The starting design was an antibody Fv, a heavy chain (HC) and a light chain (LC), set against a DUF104 domain-containing protein from Deinococcus.

Target: MVLKTEVYRGKTIEVRAVAAHEPEVVGSGVVGSMVEVLIDGQATAGPQPLPTLDVMEIYLQSARNHIDHTQ

Starting design: VH: EVQLLESGGGLVQPGGSLRLSCAASGFYGIFDFENWVRQAPGKGLEWVSSIGILSGITYYADSLKGRFTISRDNSKNTLYLQMNSLRAEDTAVYYCARSRVLYIYIWGQGTLVTVSS VL: QSVLTQPPSASGTPGQRVTISCTGTSSDVDAVKSVSWYQQLPGTAPKLLIYGNSLRPSGVPNRFSGSKSGTSASLAISGLRSEDFADYYCGTFDSSGWSQVFGGGTRLEIK

Folding the sequences together gives this model.
Amino acid sequence: MVLKTEVYRGKTIEVRAVAAHEPEVVGSGVVGSMVEVLIDGQATAGPQPLPTLDVMEIYLQSARNHIDHTQ
Amino acid sequence: EVQLLESGGGLVQPGGSLRLSCAASGFYGIFDFENWVRQAPGKGLEWVSSIGILSGITYYADSLKGRFTISRDNSKNTLYLQMNSLRAEDTAVYYCARSRVLYIYIWGQGTLVTVSS
Amino acid sequence: QSVLTQPPSASGTPGQRVTISCTGTSSDVDAVKSVSWYQQLPGTAPKLLIYGNSLRPSGVPNRFSGSKSGTSASLAISGLRSEDFADYYCGTFDSSGWSQVFGGGTRLEIK
């Protein structure tokens, strides 16, 4: 499920809900408590905690920073 | 599995220079940062600097004012901290740490830097 | 310029419950930020106990729990054991400097 999407300098940034199955995040009751941030459909390594509004902006700004410094 | 191992600490005189290394293993992604965090004897944790592993963007604590330079050689999977114009207050254990944007999830064991006459 | 304030010490007896507070001076620990907790055993490196205010990484026992309300966060440790003697640090990410920020630490003694 896509929680947020943005087009930045021709790249599509998406924040998607995922299941908490990463090795360093193991909790049986934590299904759907994580997100992945994707740039043009390429997932980041390691899901992030489910964001509040301000944390969502931090995730988006991290993706924008990556685009700015790798393009 | 991520592992971090610092090296390069030692005794150095005030005004001197030292380069710390952190050998990393394991995977990383676009949101992973590597950090230097220091701890003076008997004191708390103090963030020093970070670098985005893939982006190469660097950040520094204001208190360092250009004396320290963080860098990473991705072909060697190794993080560095170049420390110049060292002062007694730089005496600390220096930890290499891997973070995601919001939190540190792996710490190295630390390397001791002693700045003394 | 974030500041996180912790009590310098706390104590408890084996089997009891203790809480350690972490208070921000502005929006550092408010509802829009994520708090982490680190344990540092004597002579060792810190390790992550809690992230995202209340999430436990794999291998951290559920007797460690975190919570956040307003500008204050708490780490609770139930069923205290002698091996819980350590320094505990809260942390947050400060987006203004893209920096990790730590509280001053709380030394927990088990009596």

The Fv lay along a target helix running from Asp54 to Thr70. CDR-H3 and the LC met its early turns, CDR-H2 met its far end, and CDR-H1 reached between the helix and the neighbouring strands and loop. Residues are numbered sequentially along each chain. Nothing was measured: all structures and outcomes came from a predictive model.

The first trial, HC I30A, was expected to give a weaker binder. In CDR-H1, Ile30 had bridged target Ile39, Thr44 and His66, whereas alanine reached only Thr44. A methyl group was probably too short to tie strand, loop and helix together.

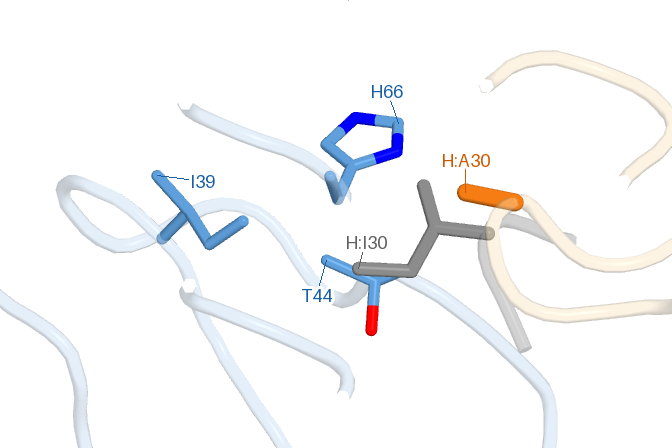
HC I30A beside target Ile39, Thr44 and His66, with the old side chain gray, the new one orange and target residues blue. These views use one predicted model apiece and draw its polar contacts as dashes; some don't hold up in repeat predictions, and the text doesn't count them.

HC I57A/LC D28N was far inferior by the score, and no reliable pose emerged. HC Ile57, in CDR-H2, had rested on target Asn65 and His69, while LC Asp28 had no lasting contact. Lost packing was the likelier cause, though the swaps were not separated.

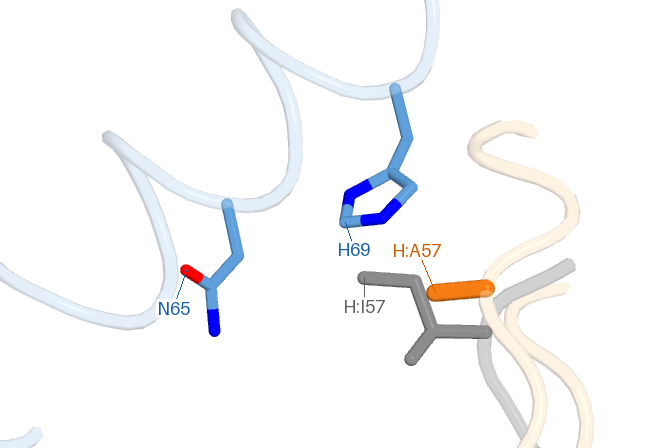
HC I57A with target Asn65 and His69.

With HC I30T/Y103L, predicted binding fell sharply and the pose became uncertain. Threonine put a hydroxyl where the nonpolar Ile30 had sat, and leucine removed the CDR-H3 ring that had lain against target Pro49. Either could have mattered.

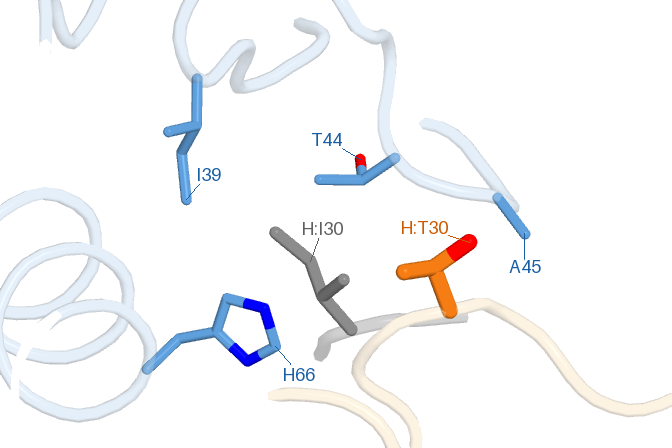
HC I30T, laid onto the earlier design's pose, with target Ile39, Thr44, Ala45 and His66.

HC Y28W/LC Y51R was expected to bind much more weakly, again without a dependable placement. HC Tyr28 had only grazed target Ala45, but the framework residue LC Tyr51 had packed on target Pro49. Aromatic faces suit proline rings, and a flexible, charged arginine may have been a poor substitute.

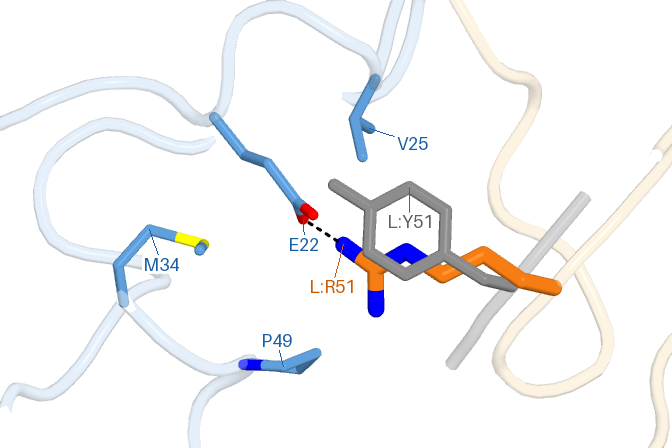
LC Y51R with target Glu22, Val25, Met34 and Pro49.

HC F31L/L54V proved far superior by the score and became the working design. HC Phe31 had touched target Val37, Thr44, Gln48 and Ser62; leucine kept Thr44 and Ser62 and turned toward Ala63 and His66. In CDR-H2, Val54 settled on target His66, which leucine had merely brushed. HC Ile30 left target Ile39 but gained a backbone hydrogen bond with Thr44. The smaller side chains may have allowed closer seating, though neither could be credited alone.

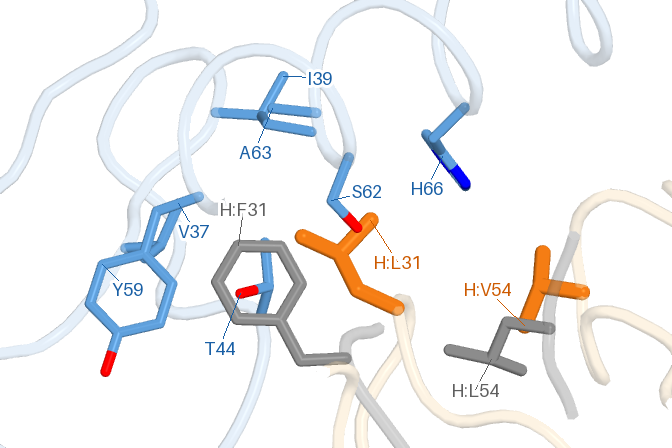
HC F31L/L54V with target Val37, Ile39, Thr44, Tyr59, Ser62, Ala63 and His66.

A much weaker binder was predicted for HC I57V/LC S34N. Valine held target His69 but lost Asn65, while LC position 34 skimmed target Val55 before and after. This suggested that isoleucine's extra carbon provided useful reach.

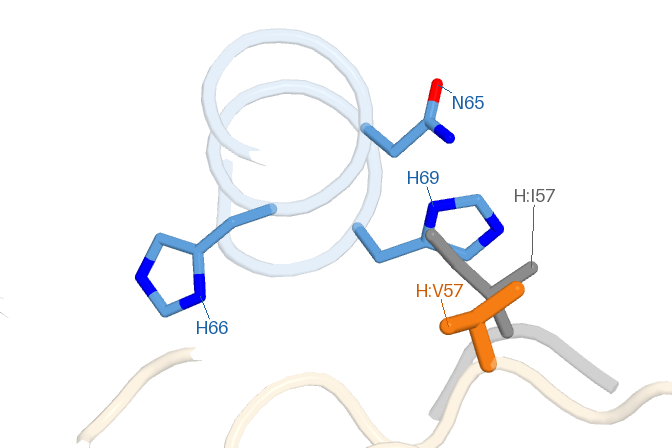
HC I57V with target Asn65, His66 and His69.

HC I57A/R100K came out far inferior by the score. Alanine likewise kept only target His69. In CDR-H3, Arg100 had packed on target Ala45 and Gln48, which lysine scarcely reached. Both positions lost contact, and a new hydrogen bond from HC Tyr59 to target Asn65 evidently did not compensate.

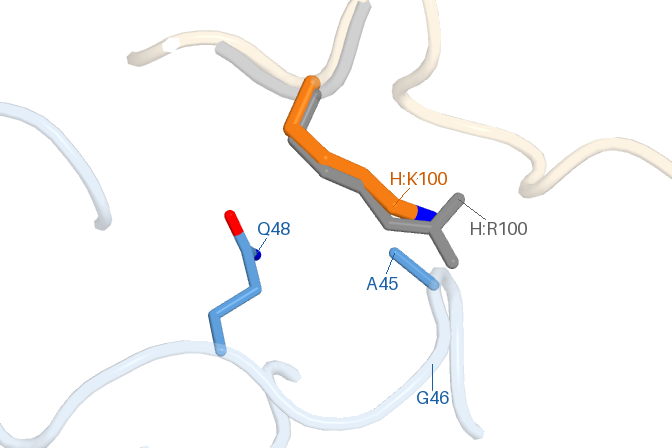
HC R100K with target Ala45, Gly46 and Gln48.

HC G52E/R100K was expected to be a stronger binder and was carried forward. Where CDR-H2 glycine had made no steady contact, Glu52 packed and hydrogen-bonded against target His66, a natural partner for a carboxylate. This time HC Lys100 bonded to the backbone of target Ala45 and packed on Gln48. HC Ile30 spread onto target Leu38 and Ile39, its backbone bond moving to Ala43, while HC Leu31 left Ala63 and His66. Lysine's behaviour apparently depended on the accompanying swap.

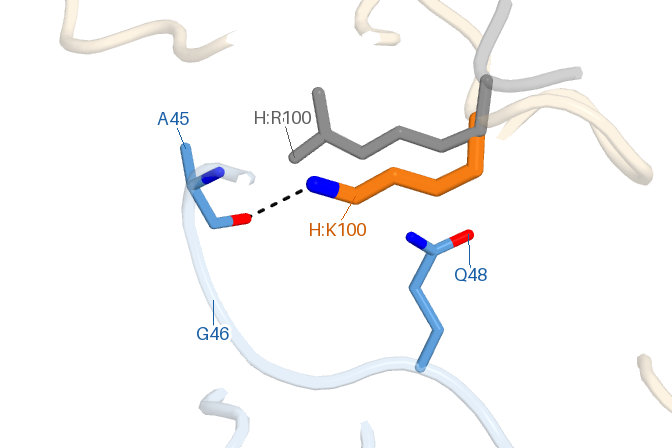
HC R100K with target Ala45, Gly46 and Gln48.

HC F33Y, superior by the score, joined the working design. The added hydroxyl brought this previously uninvolved CDR-H1 residue just within reach of target Ser62, and HC Val101 gained packing on target Tyr59. So light a touch hardly explained the gain, which may have been indirect.

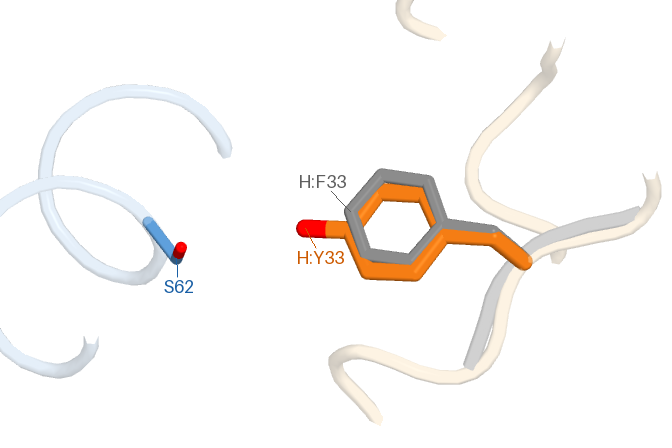
HC F33Y with target Ser62.

For HC L31G/L102F, expected binding was far weaker and no trustworthy pose was found. Glycine removed the side chain lying on target Val37, Thr44 and Ser62. Phenylalanine put a rigid ring where CDR-H3 Leu102 had fitted against target Val55, Ile58 and Tyr59. A cavity, crowding or both could have been responsible.

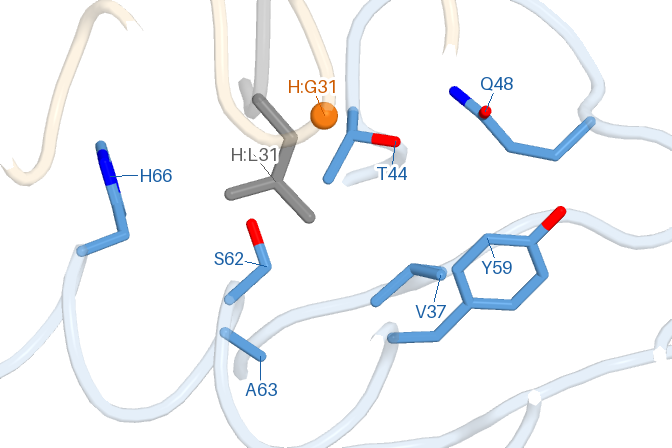
HC L31G with target Val37, Thr44, Gln48, Tyr59, Ser62, Ala63 and His66.

The score placed HC I57N/V101I below the working design. Asn57 hydrogen-bonded to target His69 and the backbone of Asn65, and Ile101 touched target Tyr59 as valine had. However, HC Tyr59 lost its bond to Asn65, HC Leu102 left target Val55, and LC Trp98 left target Ile58. The new polar bonds seemingly did not repay those losses.

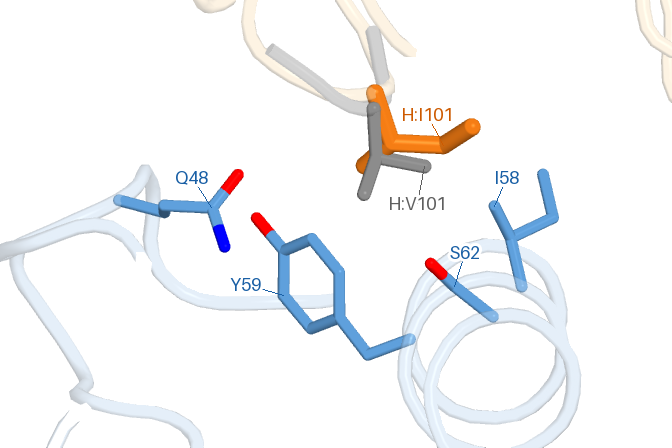
HC V101I with target Gln48, Ile58, Tyr59 and Ser62.

HC L102T was expected to weaken binding. Leucine had covered target Val55, Ile58 and Tyr59, but threonine only glanced off Ile58. This hydrophobic patch probably needed a longer, nonpolar partner.

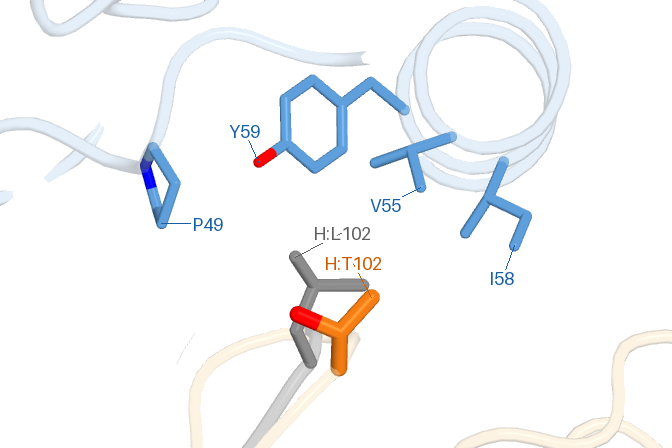
HC L102T with target Pro49, Val55, Ile58 and Tyr59.

HC G29L was inferior by the score. Glycine had lain lightly along target Ala43 to Ala45. Leucine packed on Thr44, but its neighbour HC Ile30 lost target Leu38, Ile39 and Gln42. The added bulk appeared to displace a more valuable side chain.

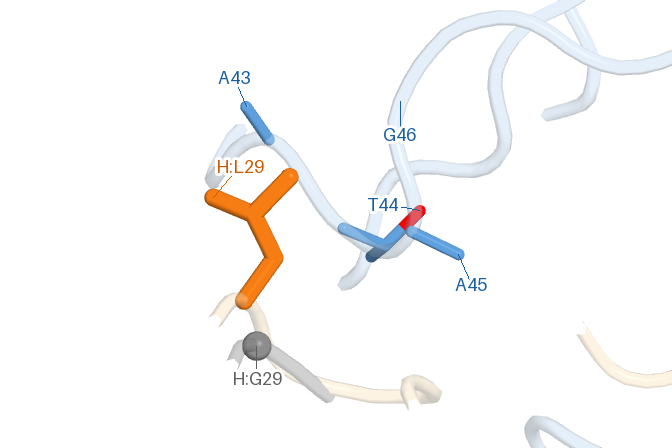
HC G29L with target Ala43, Thr44, Ala45 and Gly46.

LC W98L gave what was expected to be a weaker binder. The CDR-L3 tryptophan had spanned target Ile58, Gln61 and Ser62 and hydrogen-bonded to Ser62. Leucine, lacking both the broad ring and a donor, only grazed Ser62 and Asn65, and LC Phe93 also lost target Ile58.

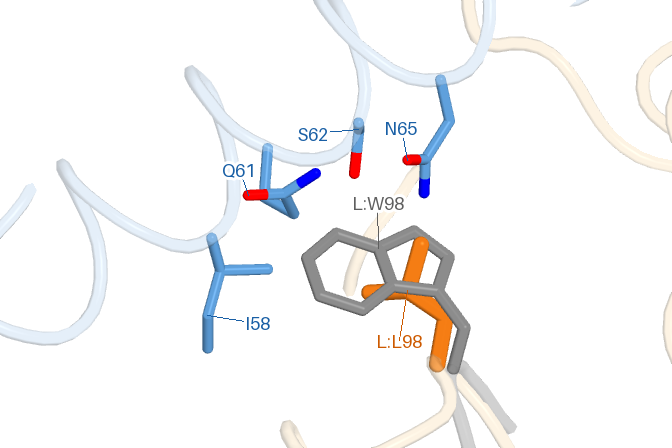
LC W98L with target Ile58, Gln61, Ser62 and Asn65.

Predicted binding dropped with HC L31V. Valine kept target Thr44 and gained His66 but gave up Val37 and Ser62, while HC Ile30 lost target Leu38, Ile39 and Ala43. New hydrogen bonds formed to target Thr44 and Ser62, yet leucine's longer reach seemed to be worth more.

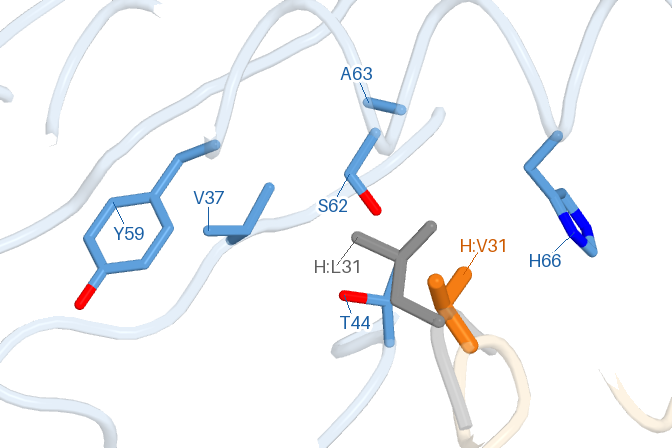
HC L31V with target Val37, Thr44, Tyr59, Ser62, Ala63 and His66.

HC S55Y was far inferior by the score. The CDR-H2 serine had touched target His66, and tyrosine added His69. Meanwhile HC Ile30 lost target Leu38, HC Tyr59 its bond to Asn65, and LC Trp98 its packing on Ile58. Such scattered losses suggested that the large ring had shifted the whole Fv.

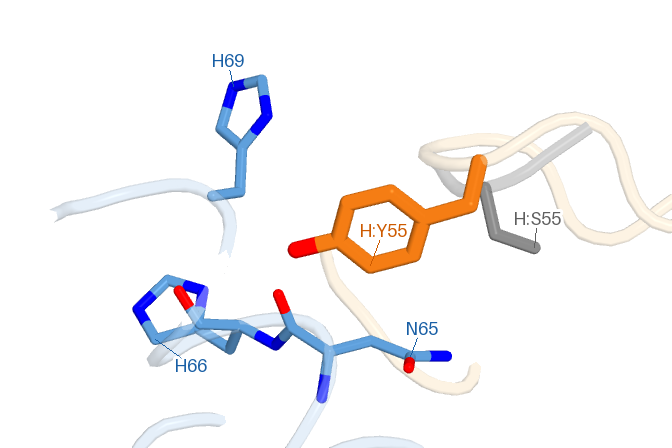
HC S55Y, with the old binder laid onto the new pose, beside target Asn65, His66 and His69.

HC K100R/Y105D left expected binding about unchanged and was not kept. Arginine retained target Gln48 without the bond to Ala45, and HC position 105 stayed clear of the target. This hinted that Glu52, more than Lys100, had driven their joint gain.

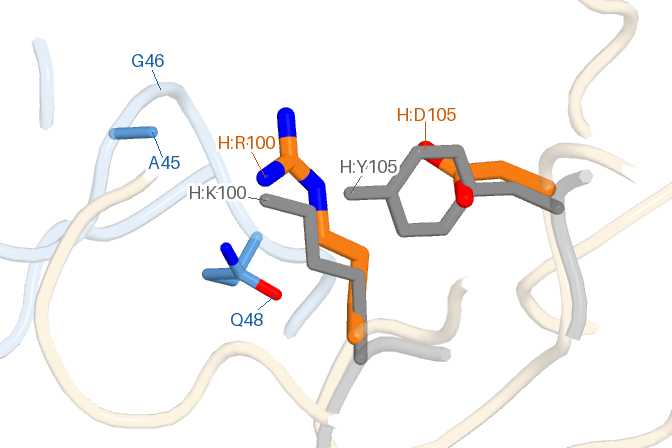
HC K100R/Y105D with target Ala45, Gly46 and Gln48.

LC F93Y scored about level with the working design and was not adopted. Either CDR-L3 ring packed on target Ile58. LC Trp98 lost packing on target Ile58, Gln61 and Ser62, so the contacts did not readily explain the tie.

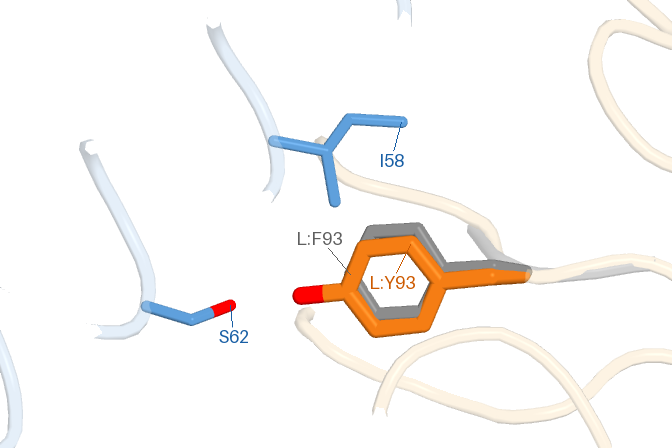
LC F93Y with target Ile58 and Ser62.

The best design overall carried HC F31L/F33Y/G52E/L54V/R100K with the LC unchanged. It had a confidently modelled interface and was expected to be a far stronger binder than the start.

Final design: VH: EVQLLESGGGLVQPGGSLRLSCAASGFYGILDYENWVRQAPGKGLEWVSSIEIVSGITYYADSLKGRFTISRDNSKNTLYLQMNSLRAEDTAVYYCARSKVLYIYIWGQGTLVTVSS VL: QSVLTQPPSASGTPGQRVTISCTGTSSDVDAVKSVSWYQQLPGTAPKLLIYGNSLRPSGVPNRFSGSKSGTSASLAISGLRSEDFADYYCGTFDSSGWSQVFGGGTRLEIK

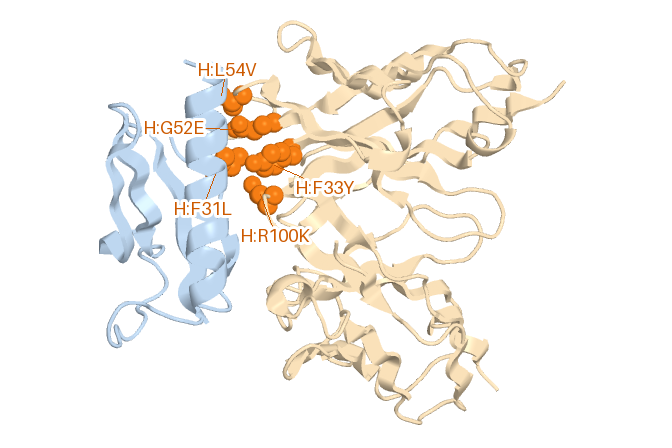
The final complex, with the target pale blue, the binder pale orange and side chains differing from the start as orange spheres.

For this target, the predictions favored nonpolar coverage of the helix and the groove beside it: HC Ile30 against target Leu38, Ile39 and Thr44, HC Leu31 against Val37 and Ser62, HC Leu102 on the Val55, Ile58 and Tyr59 patch, and LC Trp98 across Ile58 to Ser62. On the less direct evidence of paired swaps, they also favored HC Ile57 on target Asn65 and His69, HC Glu52 and a compact Val54 at target His66, and the rings of HC Tyr103 and LC Tyr51 at target Pro49. Tyrosine was preferred to phenylalanine at HC 33, while lysine or arginine appeared to serve at HC 100. The predictions went against shortening the nonpolar anchors or making them polar, and against bulk at HC 29 or 55, where a local contact came at the expense of packing elsewhere.